# A nanobody interface on a Myxococcia SRPBCC family protein

The surface covered by this nanobody lies on an SRPBCC family protein from Myxococcia and spans short helical stretches, a strand and the neighboring loops. It mixes acidic and basic side chains with aromatic and proline surfaces. All structures and all changes in binding described here are computed, and none has been checked by measurement.

Target sequence, possibly one domain of the protein: MGALSEFTTYAKATGSRLSDQPLLFETTRHLDVTQRELFNYVTDFDRASEWIWAAKKTWADDTKAQIPGQVGSVRMIQGAAGKPMRETVKEFEAPRLLAYSAHDAAFLGTCTDHLGVLACEPHPDGGTVVCWLAYGRLPRSAVKSWMGKKLFQVALGNGMKNLERKFPPR

Starting nanobody: QVQLQESGGGLVQAGGSLRLSCAGSGRTSSINIVAWFRQAPGKEREFVSSIYYRSGRLVYRDSVKGRFTIARDNAANAVYLQMNSLKPEDTAVYYCAARLSNDFDFYWGQGTQVTVSS

In silico complex, binder last:
């Protein structure tokens, strides 16, 4: 409990340092996979379409990074229609933490200034705990804000379920 | 561990061509990305091109797109960089680098000099 609490505190400290926006989504899973294997999977942007909800094709644009796939790389997420979403890696602390910021408004314009933190830590009983934090700004309109929250919950919730299918819970 | 050795550098006139090779030894079956970088004197090392082994995806910096081609030869356990229409600004030491699956550091070669004269 204390080590897991410190882990969550560390992930939130990173998010608060990188974003001025409120925390909109927080979820944690305990998966039957090593920390290194899990982190490698979630940071492999060519494979992100296997677990990110509604993604049809994903890839990395590494042209601005000193090391492919790390700080400065952009995760490109192409859905069924429209331009790809673009998310720049802001922090890469292998094998423990990835933080990224979105260039574009998400979920039909209902979330702007989105920053995500995905962190993982070995669990004392085996496997790995993964924590996903999402920061962002929702619109003033109550209807649009409600729609944005629902879409955000569906998108991120299904992404975590897809990770559980890949790496079953312990 | 993987060891990388670049070859194929040299002196060439502007407009000419060179083919660089990056040969790997050791744990080469675990390689998932190979990239070429270059560093000119007094400048920072910069990305040139990469190939992602699982997807086959190729990436090029804008200034070399259409002139350089990266390709993989699994039988030779090597990656090549074909450099055409060379310009004096392409003069640099060229490095290949590889990342292994489940390893987040890149393993670097020693570099090969490419010099393009006008």
């Amino acid at each position: 409990m204390g080590a897991l609490s410190e882990f969550t505190t560390y992930a939130k400290a990173t998010g608060s340092r990188l974003s001025d926006q409120p925390l909109l989504f927080e979820t944690t899973r305990h998966l039957d996979v090593t920390q290194r294997e899990l982190f490698n999977y979630v940071t492999d942007f060519d494979r992100a379409s296997e677990w990110i909800w509604a993604a049809k094709k994903t890839w990395a644009d590494d042209t601005k990074a000193q090391i492919p796939g790390q700080v400065g790389s952009v995760r490109m997420i192409q859905g069924a229609a429209g331009k790809p979403m673009r998310e720049t890696v802001k922090e890469f602390e292998a094998p423990r933490l990835l933080a990224y910021s979105a260039h574009d408004a998400a979920f039909l314009g209902t979330c702007t200034d989105h920053l995500g933190v995905l962190a993982c830590e070995p669990h004392p009983d085996g496997g790995t705990v993964v924590c996903w934090l999402a920061y962002g700004r929702l619109p003033r309109s109550a209807v649009k804000s409600w729609m944005g929250k629902k879409l955000f919950q569906v998108a991120l919730g299904n992404g975590m379920k897809n990770l559980e299918r890949k790496f079953p819970p312990r | 561990q993987v060891q990388l050795q670049e070859s194929g550098g040299g002196l060439v006139q502007a407009g000419g061509s060179l083919r660089l090779s990056c040969a790997g030894s050791g744990r080469t079956s675990s390689i998932n990305i190979v990239a070429w970088f270059r560093q000119a004197p007094g400048k920072e090392r910069e990305f040139v091109s990469s190939i992602y082994y699982r997807s086959g995806r190729l990436v090029y910096r804008d200034s070399v797109k259409g002139r350089f081609t990266i390709a993989r030869d699994n039988a030779a356990n090597a990656v090549y960089l074909q450099m055409n229409s060379l310009k004096p600004e392409d003069t640099a030491v060229y490095y290949c680098a590889a990342r292994l699956s489940n390893d987040f550091d890149f393993y670097w070669g020693q570099g090969t000099q490419v010099t393009v004269s006008s």

Residues are numbered sequentially along each chain, without an antibody numbering scheme. Each mutant is built from, and compared with, the incumbent, meaning the best design so far.

## CDR2 at the helical edge

As a result of R54L, predicted affinity toward the target is lost. In the starting design, binder R54 forms a salt bridge with target E50 and lies against target R47 despite their like charges. Leucine has no settled placement in the model, which suggests that a short hydrocarbon suits this charged patch poorly.

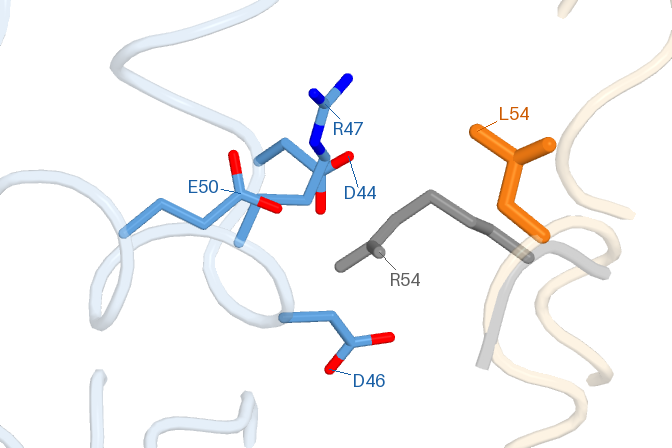
R54L near target D44, D46, R47 and E50, with the old side chain in gray, the new one in orange and target residues in blue. These views use one predicted model apiece and draw its polar contacts as dashes; the text follows the consensus of the predictions, so the two can differ.

The R54K mutant should bind the target less avidly than the incumbent. Lysine keeps the positive charge near target R47 but loses both the packing against it and the salt bridge to E50, while binder S55 no longer rests on target D46. Charge alone appears insufficient, and arginine's longer reach and flat guanidinium group may matter. The starting design remains the incumbent.

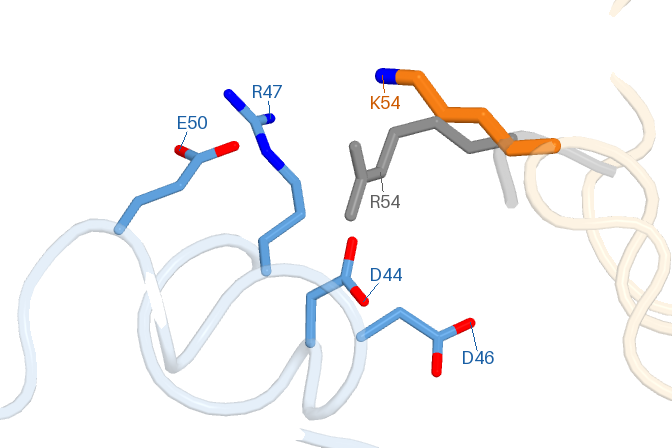
R54K beside target D44, D46, R47 and E50.

## The CDR loops across helix and strand

The I33Y+R57E variant is predicted to be a stronger binder than the starting design. In CDR1, I33 has no persistent contact, whereas Y33 hydrogen bonds to target D62 and packs against P68. In CDR2, R57 pairs with target D46, lies on W59 and A60, and hydrogen bonds to the A60 backbone. Its replacement, E57, keeps the W59 contact and forms a salt bridge with target K57.

The surrounding interface also shifts. Binder N32 engages target D44 and D46, and binder E44 hydrogen bonds to Q66, while binder S55 leaves D46 and F37 leaves Q66. Either mutation could drive the gain, and both are carried forward.

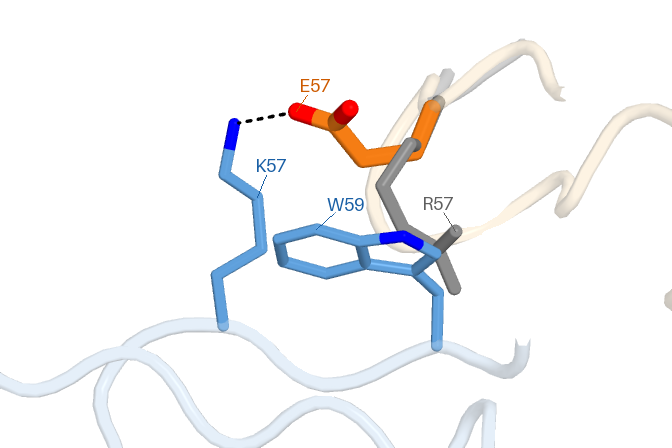
R57E with target K57 and W59, the old binder laid onto the new pose.

With E57Y+D103L, engagement with the target likely fades sharply. Binder Y57 still lies against target K57 and W59 but cannot form a salt bridge. In CDR3, D103 pairs with target R36 and makes a backbone hydrogen bond to N40, whereas leucine only grazes them. New hydrogen bonds from binder Y52, S55 and R99 do not compensate. The lost charge pairs plausibly explain the drop, though their shares cannot be separated.

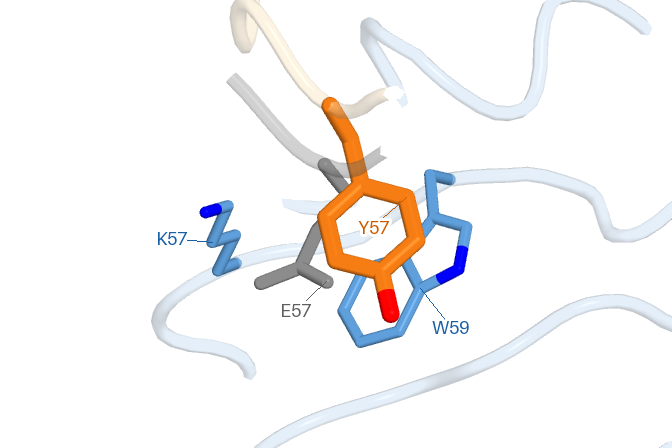
E57Y against target K57 and W59.

The predicted effect of R54E on binding is strongly detrimental. The incumbent's R54 packs against target D46 and E50, pairs with E50 and hydrogen bonds to D46 through its backbone. The model finds no reliable position for glutamate. Although an acid might complement target R47, repulsion from D46 and E50 probably dominates.

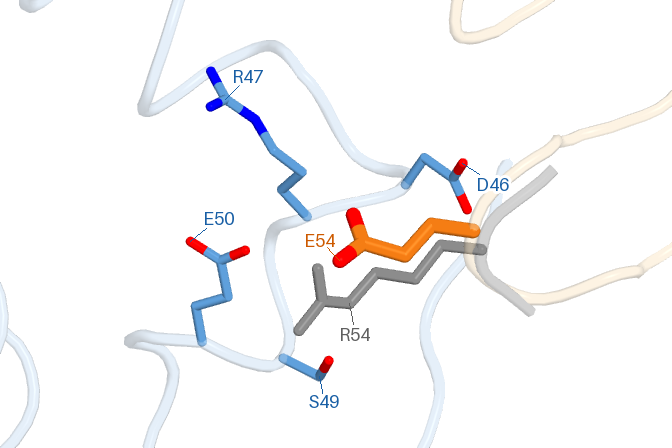
R54E among target D46, R47, S49 and E50.

Computed against the incumbent, Y52H is positive for binding. Tyrosine and histidine both pack against target D46, W59 and A60, but histidine adds a hydrogen bond to the A60 backbone. The smaller ring seems to place a polar nitrogen within reach of the strand without sacrificing packing. Y52H joins the incumbent.

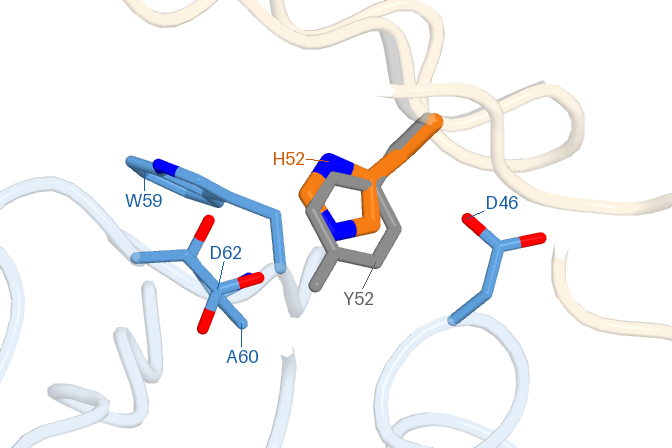
Y52H near target D46, W59, A60 and D62.

As a result of Y53M+S101R, predicted affinity falls. Binder position 53 only brushes target D46, whether it is tyrosine or methionine. In CDR3, S101 makes a backbone hydrogen bond to target N40, which R101 gives up while settling against the like-charged R47. That exchange is a plausible cause, but neither mutation is tested alone.

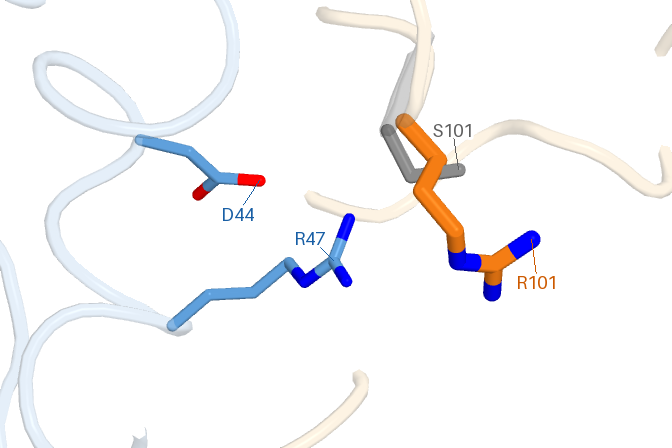
S101R near target D44 and R47.

## CDR2 along the strand

The V59Y mutant should bind the target much less avidly than the incumbent. Binder V59 rests on target D61, while tyrosine extends across W59, D61 and T63 and hydrogen bonds to W59. Binder H52 gains a hydrogen bond to target D46, and the R54 backbone loses one. The contacts do not explain so large a drop, although the bulky ring may disturb how CDR2 sits.

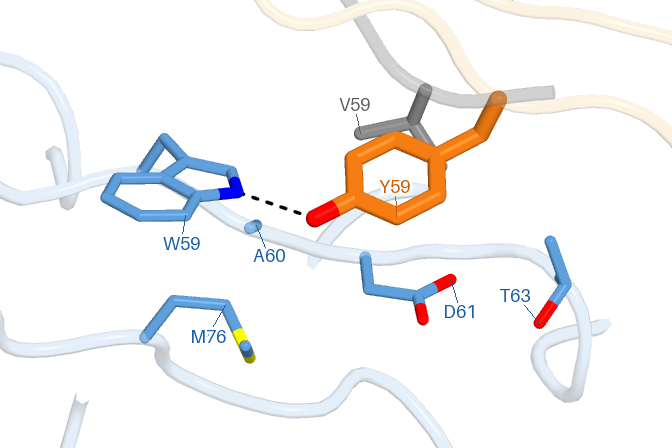
V59Y with target W59, A60, D61, T63 and M76.

The E57D variant is predicted to be by far the weaker binder relative to the incumbent. Binder E57 lies along target K57 and W59 and pairs with the lysine. Aspartate has the same charge but no dependable placement in the model. Being one methylene shorter, it probably cannot combine that packing with the salt bridge.

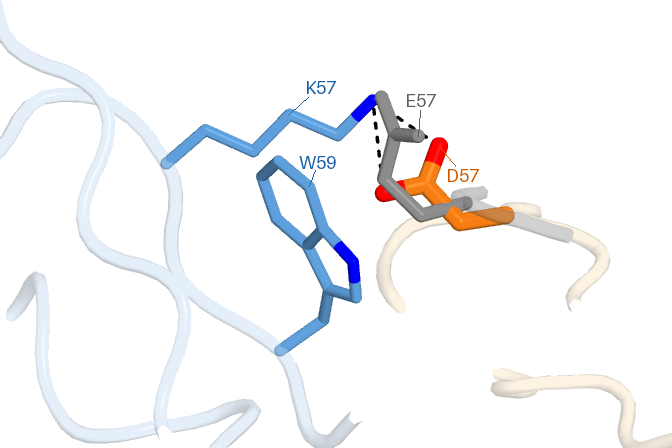
E57D beside target K57 and W59.

With E57G, engagement likely weakens greatly. Glycine makes no lasting target contact, so both the K57 salt bridge and the W59 packing disappear. Added hydrogen bonds from binder S55 to target D46 and from binder N102 to N40 do not offset this. Together with the aspartate result, this suggests that the position needs both length and negative charge.

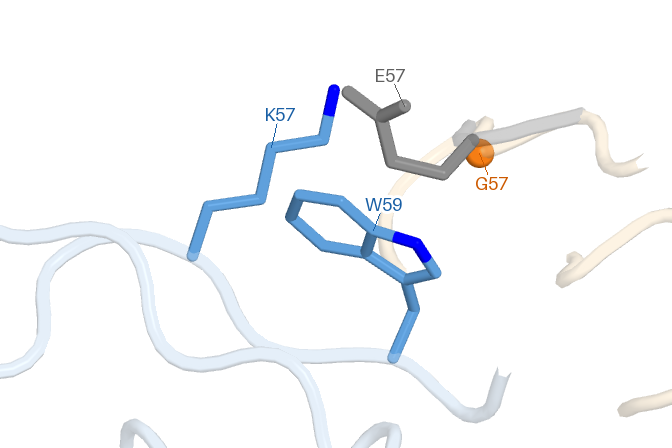
E57G next to target K57 and W59.

## CDR3 and the neighboring contacts

The predicted effect of F106A on binding is favorable. Binder F106 packs against target P68, and alanine preserves that contact with only a methyl group. Binder F37 regains target Q66, and H52 hydrogen bonds to D46. Meanwhile, binder R99 loses its contacts with N40 and D44, and R54 sits close to the like-charged R47. These mixed changes offer no clear explanation, though removing the ring may let the surfaces settle together. F106A is carried forward.

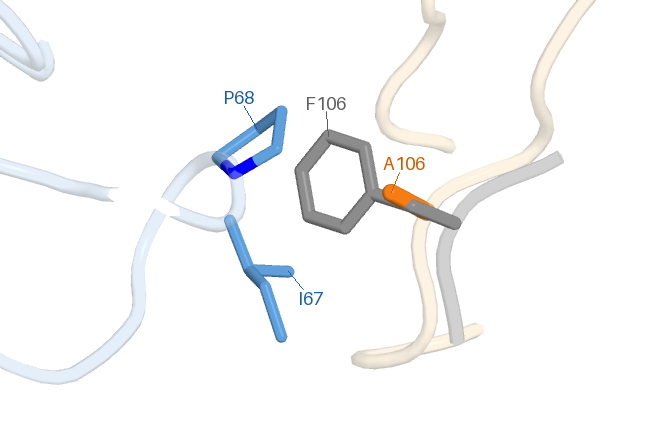
F106A near target I67 and P68.

Computed against this incumbent, the reversion H52Y is negative for binding. Tyrosine retains the packing on target D46, W59 and A60 but loses histidine's hydrogen bonds to D46 and the A60 backbone. A new backbone hydrogen bond from binder S55 to D46 does not make up the difference. Histidine is thus preferred in both backgrounds, probably for its polar contacts.

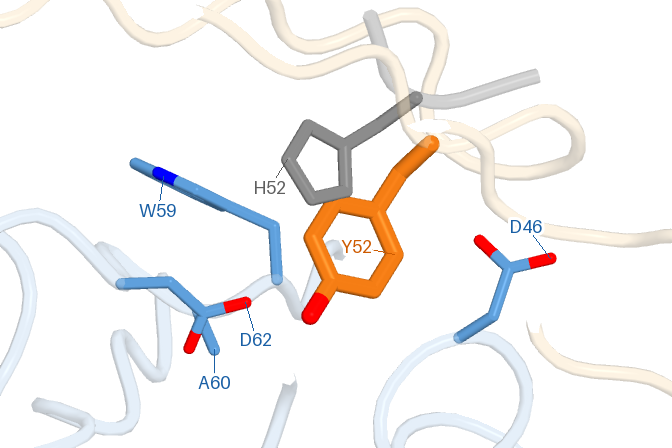
H52Y with target D46, W59, A60 and D62.

As a result of N32I+H52Y, modelled affinity declines. Binder I32 still packs on target D46 but cannot reproduce asparagine's hydrogen bond to D44. Y52 keeps only the W59 and A60 packing. Binder D103 also loses its salt bridge to target R36, while N102 gains a hydrogen bond to R47. Because H52Y is unfavorable alone, the contribution of N32I remains uncertain.

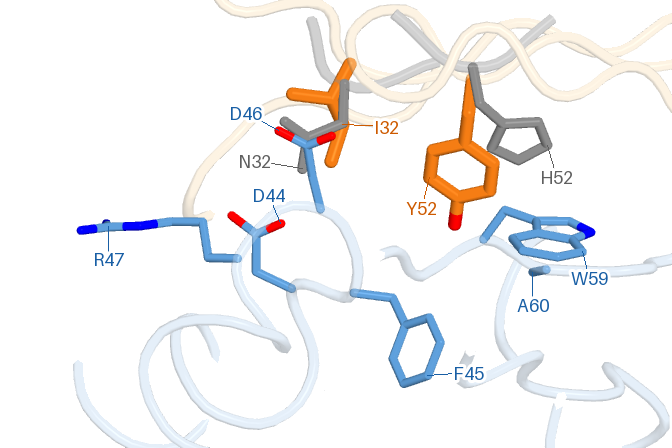
N32I and H52Y near target D44, F45, D46, R47, W59 and A60.

The F104W mutant should bind the target about as well as the incumbent. Either ring at binder position 104 lies against target R36, F39, N40, F92, A94 and P95, with a backbone hydrogen bond to N40. Binder D105 loses its salt bridge to R36 in the mutant. The site appears to accommodate the larger ring without rewarding it, and F104 stays.

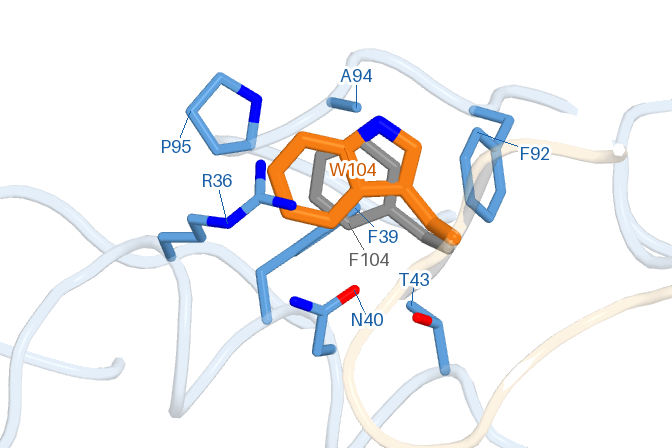
F104W among target R36, F39, N40, T43, F92, A94 and P95.

The R54Q+A97Y variant is predicted to be a weaker binder than the incumbent. Binder Q54 gives up the E50 salt bridge and merely skims target D46, R47, S49 and E50. Y97 packs against target P68, which A97 hardly reaches. Binder F37 and R45 lose contacts with target Q66, and N32 comes away from D46. The result fits the other replacements of R54, but A97Y may also contribute.

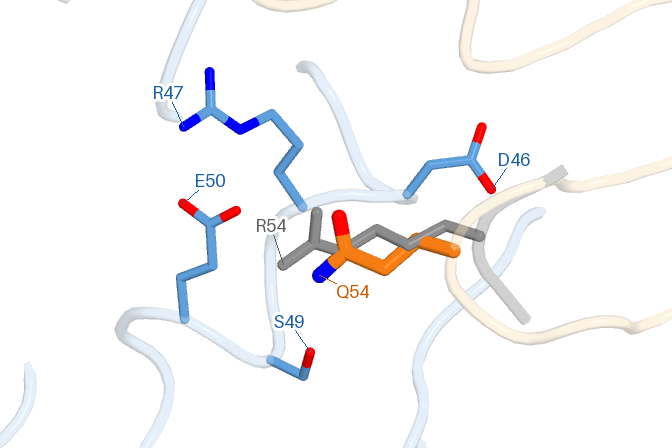
R54Q with target D46, R47, S49 and E50.

## The complete interface

The best design overall carries I33Y+Y52H+R57E+F106A. It is predicted to bind far better than the starting nanobody, and its interface is modelled with confidence.

Final nanobody: QVQLQESGGGLVQAGGSLRLSCAGSGRTSSINYVAWFRQAPGKEREFVSSIHYRSGELVYRDSVKGRFTIARDNAANAVYLQMNSLKPEDTAVYYCAARLSNDFDAYWGQGTQVTVSS

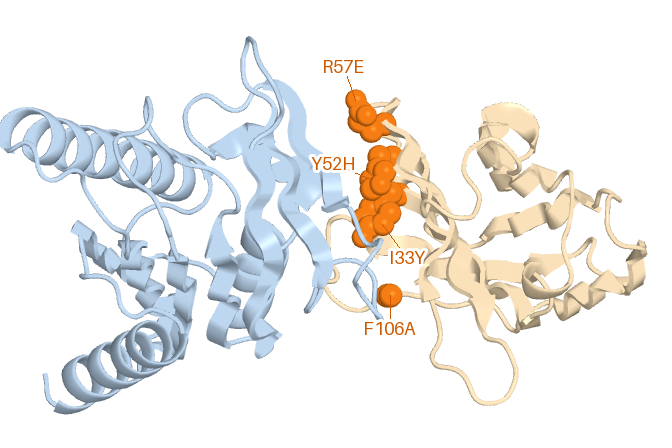
The final complex, with the target in pale blue, the binder in pale orange and side chains that differ from the start as orange spheres.

The predictions favor a binder whose CDR2 matches the target in both charge and reach: arginine at 54 for target E50, glutamate at 57 for target K57 and W59, and histidine at 52 between target D46 and the A60 backbone. In CDR1, Y33 spans target D62 and P68 and N32 bonds to D44, although neither is tested alone. In CDR3, the models place an aromatic residue at 104 against target F39, F92 and P95, flanked by aspartates that pair with R36. At 106, they prefer alanine to phenylalanine against P68.

The predictions disfavor replacing binder R54, even with lysine, shortening or removing the acid at 57, and placing tyrosine at 52 or 59. Paired mutations also counsel caution over losing D103 or putting arginine at 101 beside target R47. On this surface, well-placed polar groups appear to count for more than added bulk.